# Interface Determinants of a Nanobody Against an Anaerolineales Response Regulatory Domain

The target was a response regulatory domain-containing protein from Anaerolineales, and the binder was a nanobody. Both chains are numbered sequentially from their first residue, so binder positions do not follow an antibody numbering scheme.

Target sequence: MEKPQALIIDDDEMLATFFASAFEDADYEVCTVHDGQKALSYLNDHVPNVVVLDLQLPHVSGEQLLSYIREDVRFKDTWVFVASIEGTRVSYLHEQADIVLTKPVAYQQVVQLAERVHPKVQSA

Starting binder sequence: QVQLVESGGGLVRTGGSLRLSCAASGSIYGSYFMKWYRQAPGLQREWIATIVDGFPPQYASSVEGRFTGSRENEETVYLYLNNLEPEDTAVYYCEVKDSGTYERYWGQGTQVTVSS

Backbone model:
């Protein structure tokens, strides 16, 4: 049984480590990228179970990445968490993301969230 | 298979209130994300609320302050609609994403009609 895959897209290395550690605690295999172009390259070749996406990224914007993910049927089942300072009321983010996390986010809230969407396989 | 059933819609006058519910029938493993949408005739479906246990409810700016979401249990979510206006006339839908199967489920909707 392979661990579910989480992709963390955040140019702030401290925040990326924060999210990565939380998903590792929830038993995910984690990949971290720090800019939107590298995120696109990763997504061309991989379909993660969960993406954590910071909207403020160099090169390719977080909004462009969100649209890319939601418009491609490969990712129809991918969970998308958007991290934002003031994005909680922006309708289009909530239509495309599964949840919008308002910074600052508590560590245990991220772990709990990762655990809730963990694709635990139960044998019959 | 999971089925979502919205209820509580109806005809009300401007300024009135309704309580909508979204209930899942069947087993939903890991389905803690419920969202409310609405669709008025001739318009695109619009997100209006996200209800996730352990997190504060989130609302679209068009309804914030008038609509309140709450979670009753793992299978039932309510949406309280207050100070309704004719522009709130729409079919209201709930959506669940199942983390075990990754499938998205929609209910068939409940009609809300607000008269002048």
């Amino acid at each position: 049984m392979e661990k579910p895959q989480a992709l963390i897209i955040d140019d702030d290395e401290m925040l990326a480590t924060f999210f990565a550690s939380a998903f590792e605690d929830a038993d995910y295999e984690v990949c971290t990228v720090h800019d939107g172009q590298k995120a696109l390259s990763y997504l061309n070749d991989h379909v993660p179970n969960v993406v954590v996406l910071d909207l403020q990224l160099p090169h390719v914007s977080g909004e462009q990445l969100l649209s890319y993910i939601r418009e491609d049927v490969r990712f129809k089942d991918t969970w998308v968490f958007v991290a934002s300072i003031e994005g909680t009321r922006v309708s289009y983010l909530h239509e495309q993301a599964d949840i919008v996390l308002t910074k600052p986010v508590a560590y245990q809230q991220v772990v709990q969230l990762a655990e809730r969407v963990h694709p635990k396989v139960q044998s019959a | 298979q999971v089925q979502l059933v919205e209820s509580g819609g109806g005809l009300v006058r401007t300024g009135g209130s309704l309580r909508l519910s979204c209930a899942a029938s069947g087993s939903i493993y890991g389905s803690y994300f419920m969202k409310w949408y609405r669709q008025a005739p001739g318009l695109q479906r619009e997100w209006i609320a996200t209800i996730v246990d352990g997190f504060p409810p989130q609302y679209a700016s068009s309804v914030e302050g008038r609509f309140t979401g709450s979670r009753e249990n793992e299978e039932t979510v309510y949406l309280y609609l207050n100070n309704l206006e004719p522009e709130d006339t729409a079919v209201y839908y709930c959506e669940v994403k199942d983390s075990g199967t990754y499938e998205r489920y929609w209910g068939q909707g409940t009609q809300v009609t607000v008269s002048s």

A structure prediction model produced the structures and binding outcomes given here; none was measured.

The site on the target combined a greasy centre with a charged rim. Target Trp79, Ile99 and Leu101 lay on strands, beside Leu113 and Val117 on a helix. Around them were target Asp77 and Asp98 in loops, and Arg70, His94 and Arg116 in helices.

In the starting model, binder Phe33 (CDR1) and Phe55 (CDR2) filled the greasy centre. Binder Lys35 (CDR1) hydrogen-bonded through its side chain to the target backbone at His94, Ala97 and Asp98. In CDR3, binder Lys97 and Arg104 formed salt bridges with target Asp98, while Tyr102 rested against target Asp77. Framework residue Glu64 paired with target Arg89. Each mutant below was built on the best design so far and compared with it.

## 1. Tyr102→Arg

Predicted binding affinity following Tyr102→Arg, a CDR3 change, was higher, and the mutant became the best design so far. Tyr102 had contacted target Asp77 alone; Arg102 lay against both Asp77 and Trp79. The side chain of binder Lys35 lost its hydrogen bond to the backbone of target Asp98, but this did not cancel the gain. A likely reason is that a positive side chain suits the acidic Asp77 better than a neutral ring does.

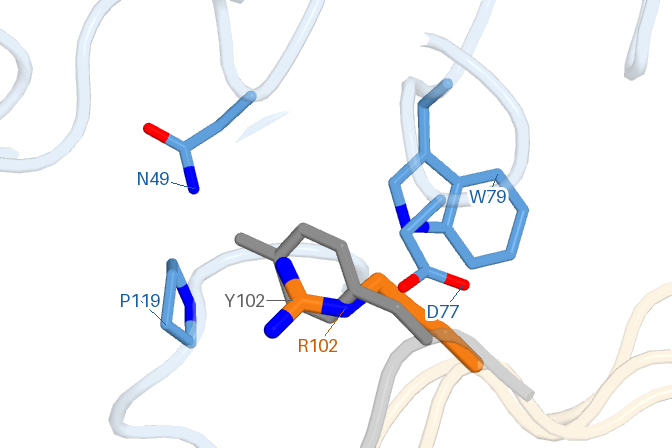
Close-up of Tyr102→Arg, with the old side chain in gray, the new one in orange and target residues Asn49, Asp77, Trp79 and Pro119 in blue. Here and below, any dashes link polar atoms that lie close in one sampled model; the discussion ignores those that don't recur across predictions.

## 2. Lys35→His

With Lys35→His in the CDR1 sequence, predicted affinity was far lower, and the best design so far was retained. Lys35 had hydrogen-bonded to the backbone of target His94 and Ala97 and lain against Asp98. His35 kept only a marginal contact with Asp98. Binder Arg102 gained a salt bridge with target Asp98, yet contacts from binder Trp47, Phe55 and Lys97 were thinned. The shorter histidine probably could not replace lysine's reach to the target backbone.

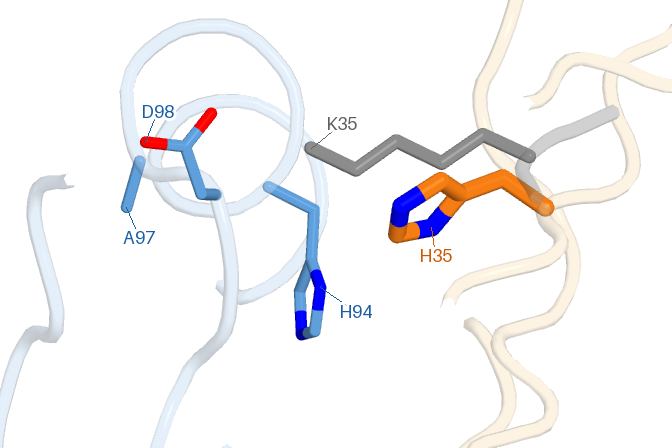
Close-up of Lys35→His, with target residues His94, Ala97 and Asp98.

## 3. Tyr29→Thr

A change was made in CDR1, Tyr29→Thr, and the predicted outcome for binding was essentially no change. The best design so far stayed in place. Neither Tyr29 nor Thr29 made a steady contact with the target. Binder Phe55 lost its contact with target Ile99, without a visible penalty. The simplest inference is that this side chain sat too far out to matter much.

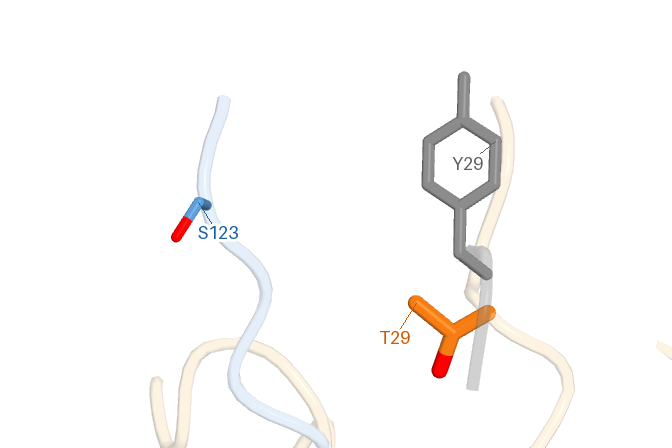
Close-up of Tyr29→Thr, with target residue Ser123.

## 4. Tyr29→Arg

The effect of Tyr29→Arg on target engagement was predicted to be comparable to that of the best design so far, which was not replaced. The long, charged Arg29 only grazed target Ser123, where Tyr29 had made no steady contact. Such a slight touch offers little reason to expect a shift in affinity.

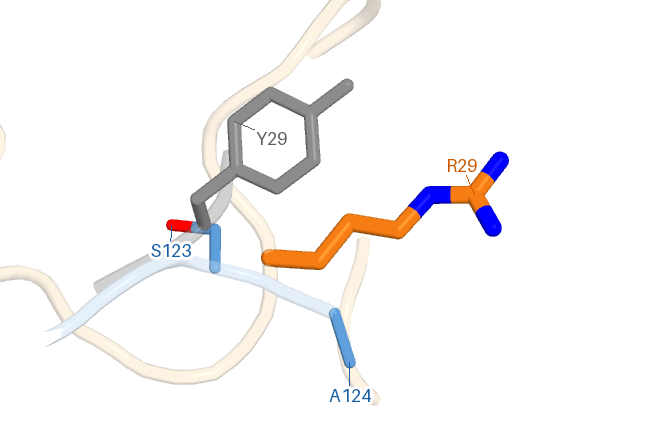
Close-up of Tyr29→Arg, with the old binder laid onto the new pose and target residues Ser123 and Ala124 drawn.

## 5. Tyr29→Ile with Gly54→Pro

Carrying Tyr29→Ile in CDR1 and Gly54→Pro in CDR2, the binder formed a predicted interaction about as strong as that of the best design so far, which was kept. Ile29 made no steady contact. Gly54 had only brushed target Gln109, whereas Pro54 lay against Gln109 and Gln112 and hydrogen-bonded to Gln109 through its backbone. Binder Gln58 also gained a hydrogen bond to target Thr102, and Arg102 a salt bridge with target Asp77. The contacts do not explain why these additions brought no net gain, and the two changes cannot be separated.

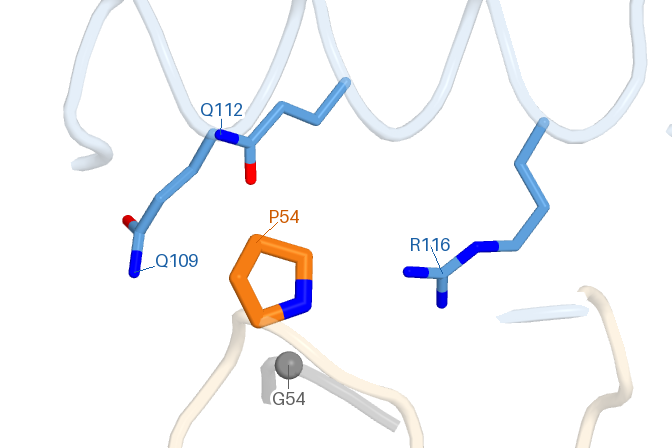
Close-up of Gly54→Pro, with target residues Gln109, Gln112 and Arg116.

## 6. Phe55→Ile with Ser99→Thr

One would expect the mutant with Phe55→Ile in CDR2 and Ser99→Thr in CDR3 to bind about as tightly as the best design so far, which was again retained. Ile55 kept Phe55's contacts with target Ile99, Gln109 and Leu113, plausibly because both side chains are hydrophobic. Thr99 kept target Trp79 but lost Val117 and the side-chain hydrogen bond to the backbone of Arg116. Elsewhere, binder Lys35 regained its hydrogen bond to the backbone of target Asp98. Since the changes came together, a cost at one position could have been masked by the other.

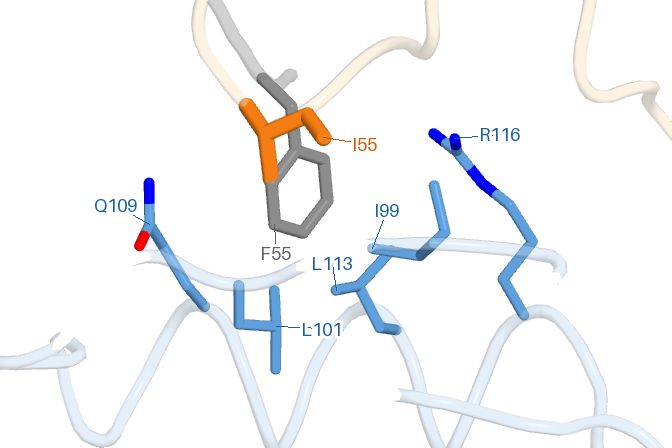
Close-up of Phe55→Ile, with target residues Ile99, Leu101, Gln109, Leu113 and Arg116.

## 7. Tyr29→Gln

Predicted binding affinity following Tyr29→Gln in CDR1 was practically unchanged, and the best design so far stood. Like Tyr29, the polar Gln29 made no steady contact with the target. Binder Phe33 lost its contact with target Ile99. The result again suggests that position 29 contributed little directly.

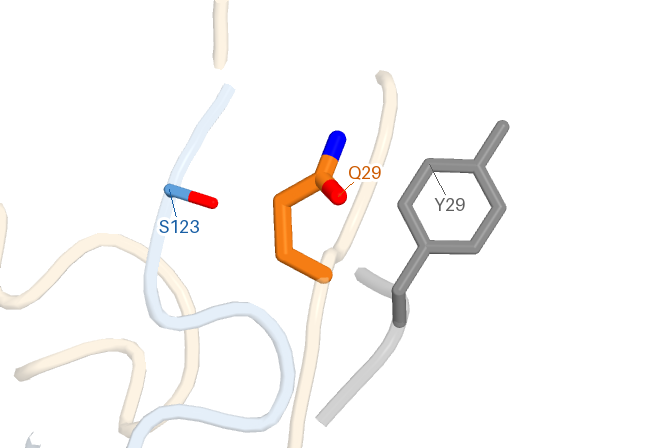
Close-up of Tyr29→Gln, with target residue Ser123.

## 8. Asp98→Asn with Arg102→Phe

Once binder Asp98→Asn and Arg102→Phe were both in CDR3, predicted affinity was lower, so the mutant was not carried forward. Phe102 still lay against target Asp77 and Trp79, as Arg102 had, and binder Asn98 touched Trp79 as lightly as binder Asp98 had. However, binder Arg104 lost its salt bridge with target Asp98. Loss of positive charge beside target Asp77 may have contributed, but the paired changes leave the cause unresolved.

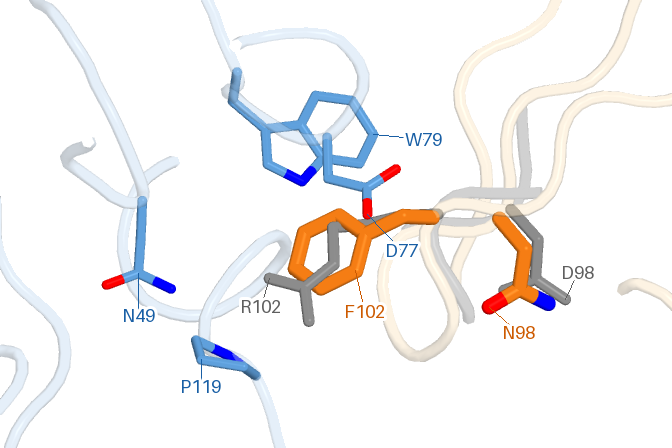
Close-up of Arg102→Phe and Asp98→Asn in the binder, with target residues Asn49, Asp77, Trp79 and Pro119.

## 9. Asp53→Glu with Gly100→Arg

Two changes were made, Asp53→Glu in CDR2 and Gly100→Arg in CDR3, and the predicted outcome for binding was an improvement. This mutant became the best design so far. The backbone of residue 53 hydrogen-bonded to target Arg116 before and after, and neither Gly100 nor Arg100 made a steady target contact. The contacts therefore do not explain the gain, and neither change can be credited alone.

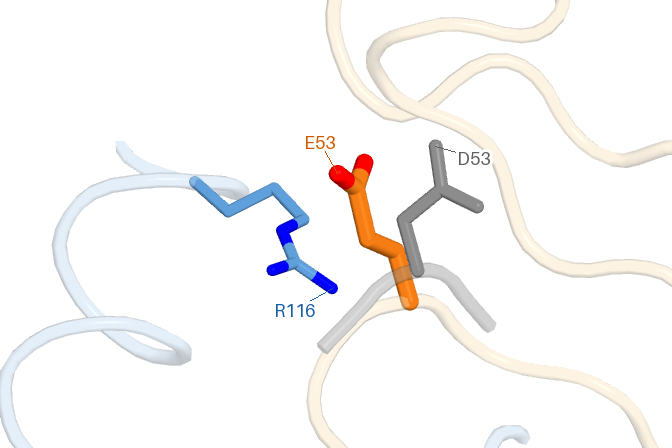
Close-up of Asp53→Glu, with target residue Arg116.

## 10. Arg102→Lys

The effect of Arg102→Lys in CDR3 on target engagement was predicted to be neutral relative to the best design so far, which was kept. Lys102 lay against target Asp77 and Trp79, just as Arg102 had. Binder Trp47 gained a backbone hydrogen bond to target Ser91, without a clear benefit. Both side chains are long and positively charged, which probably made them interchangeable here.

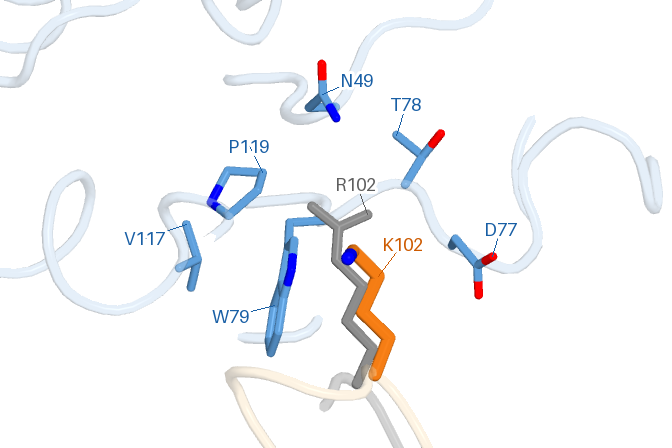
Close-up of Arg102→Lys, with target residues Asn49, Asp77, Thr78, Trp79, Val117 and Pro119.

## 11. Thr50→Phe

Carrying Thr50→Phe in CDR2, the binder formed a predicted interaction far weaker than that of the best design so far, which was retained. Thr50 had lightly touched target His94. With Phe50, the model gave no reliable placement of the binder, so no new contacts can be interpreted. The likeliest difficulty was bulk: a large aromatic ring replaced a small side chain within the interface.

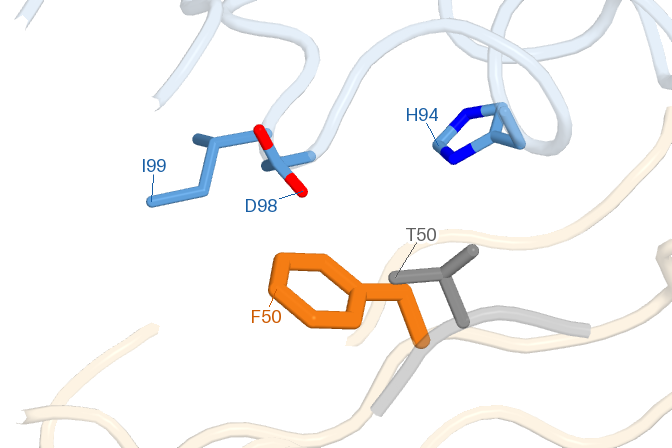
Close-up of Thr50→Phe, with target residues His94, Asp98 and Ile99.

## 12. Val52→Pro with Phe55→Tyr

One would expect the mutant with Val52→Pro and Phe55→Tyr, both in CDR2, to bind far more weakly than the best design so far, which remained in place. Pro52 kept Val52's contact with target Ile99. Tyr55 kept Phe55's contacts with Ile99, Leu101, Gln109 and Leu113, and added a side-chain hydrogen bond to the backbone of target Thr102. Binder Ser99 lost its packing against target Arg116. These contacts do not account for so large a decline, nor do they show which change caused it.

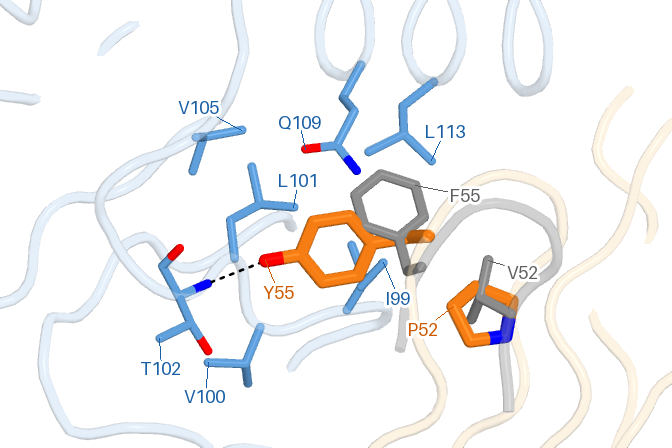
Close-up of Phe55→Tyr and Val52→Pro, with target residues Ile99, Val100, Leu101, Thr102, Val105, Gln109 and Leu113.

## 13. Lys97→Arg

Predicted binding affinity following Lys97→Arg in CDR3 was higher, and the mutant became the best design so far. Arg97 preserved the salt bridge with target Asp98 and the contact with Trp79. Its side chain also hydrogen-bonded to the backbone of target Asp77 and Thr78, despite lying near the like-charged Arg70. Arginine's greater hydrogen-bonding capacity is a reasonable explanation. Binder Phe33 also gained contact with target Asp98.

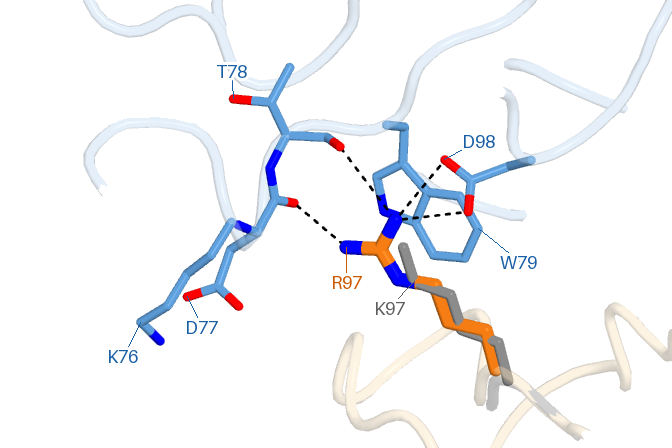
Close-up of Lys97→Arg, with target residues Lys76, Asp77, Thr78, Trp79 and Asp98.

## 14. Ser99→Trp

Once Ser99→Trp was in CDR3, predicted affinity was far lower, and the best design so far was kept. Ser99 had touched target Trp79 and Arg116 and hydrogen-bonded through its side chain to the backbone of Arg116. Trp99 held on to Trp79 and reached Lys120, but lost the Arg116 contacts. Binder Phe33 also lost contact with target Asp98. Tryptophan's bulk probably disturbed a spot that suited a small residue.

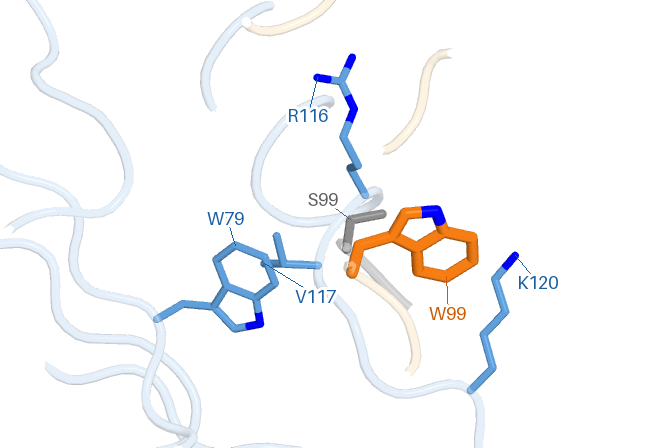
Close-up of Ser99→Trp, with target residues Trp79, Arg116, Val117 and Lys120.

## 15. Phe33→Leu

A change was made in CDR1, Phe33→Leu, and the predicted outcome for binding was a steep decline. The best design so far was unchanged. Phe33 had bridged target Trp79 and Asp98 to the helix residues Leu113, Arg116 and Val117. Leu33 kept the first two and touched Ile99, but lost all three helix residues. Binder Phe55 and Val52 also lost contact with Ile99. The smaller, non-aromatic side chain probably filled the site less completely.

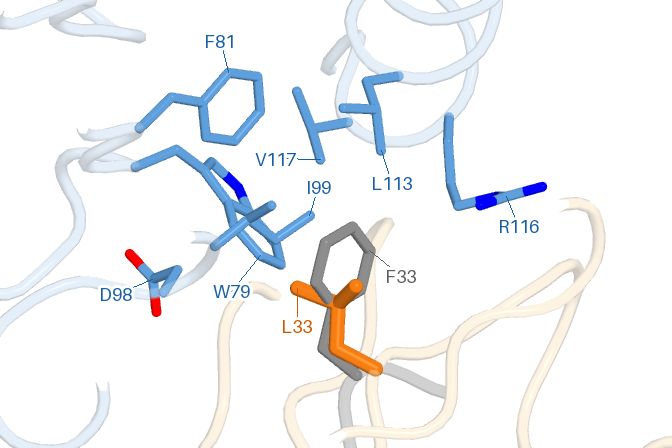
Close-up of Phe33→Leu, with target residues Trp79, Phe81, Asp98, Ile99, Leu113, Arg116 and Val117.

## 16. Phe33→Tyr

The effect of Phe33→Tyr in CDR1 on target engagement was predicted to be unfavourable, and the best design so far was retained. Tyr33 gained a hydrogen bond to target Asp98, but it too lost Leu113, Arg116 and Val117. Neighbouring binder Tyr32 picked up Leu113 and Arg116, while binder Lys35 lost its packing against target Asp98. The added polar group probably suited this greasy pocket less well, even with its new hydrogen bond.

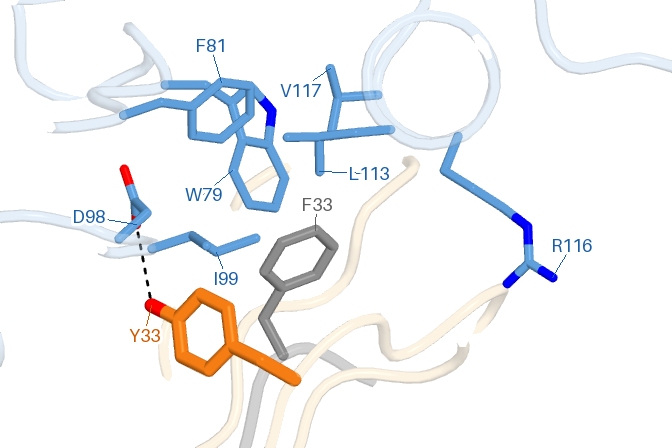
Close-up of Phe33→Tyr, with target residues Trp79, Phe81, Asp98, Ile99, Leu113, Arg116 and Val117.

## 17. Arg97→Tyr

Carrying Arg97→Tyr in CDR3, the binder formed a predicted interaction far weaker than that of the best design so far, and the change was not adopted. Arg97 had supplied the salt bridge with target Asp98 and hydrogen bonds to the backbone of Asp77 and Thr78. With Tyr97, the binder could not be placed reliably, so its contacts cannot be read. Tyrosine's lack of positive charge is a plausible cause.

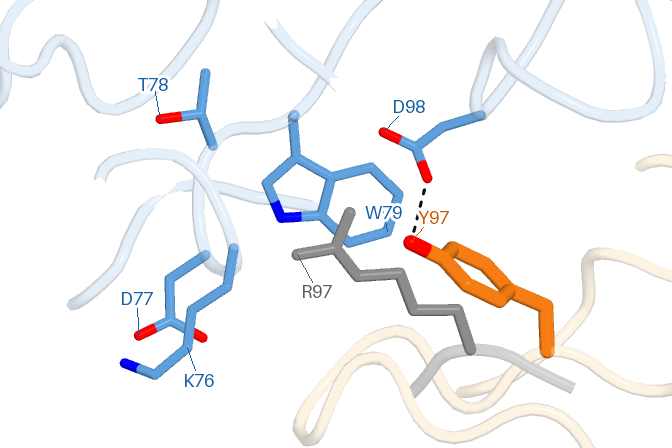
Close-up of Arg97→Tyr, with target residues Lys76, Asp77, Thr78, Trp79 and Asp98.

## The overall best design and what the target favors

The overall best design carried Tyr102→Arg, Asp53→Glu, Gly100→Arg and Lys97→Arg. Its predicted binding was far better than that of the starting binder.

Final binder sequence: QVQLVESGGGLVRTGGSLRLSCAASGSIYGSYFMKWYRQAPGLQREWIATIVEGFPPQYASSVEGRFTGSRENEETVYLYLNNLEPEDTAVYYCEVRDSRTRERYWGQGTQVTVSS

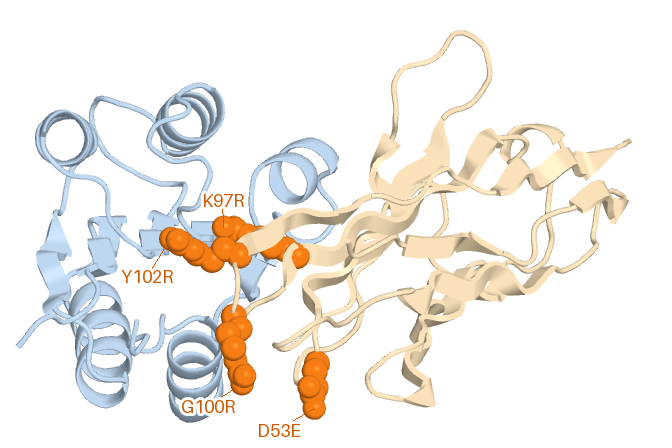
The whole final complex, with the target in pale blue, the binder in pale orange and the side chains that differ from the start shown as orange spheres.

The predictions favored a hydrophobic core flanked by positive charge. At binder position 33, phenylalanine was preferred: leucine and tyrosine both lost its contacts with the target helix. Position 55 also faced the greasy centre. Isoleucine was tolerated there alongside Ser99→Thr, while tyrosine appeared only in a losing pair, so its own effect is unknown.

Around that core, the predictions favored lysine at position 35, reaching the target backbone, and arginine at position 97, engaging target Asp98 and the neighbouring backbone. Position 102, beside target Asp77, favored a long positive side chain, with arginine and lysine about equal. Binder Arg104 and Glu64 formed salt bridges with target Asp98 and Arg89, but neither was varied.

Large aromatic residues are best avoided at positions 50 and 99, where small side chains fared much better. Replacing Lys35 with histidine or Arg97 with tyrosine was also strongly disfavored. Val52→Pro with Phe55→Tyr is a pairing to avoid, though the blame cannot be assigned. Position 29 tolerated varied side chains and offered little leverage. Glu53 and Arg100 are worth keeping together, since their separate contributions remain unknown.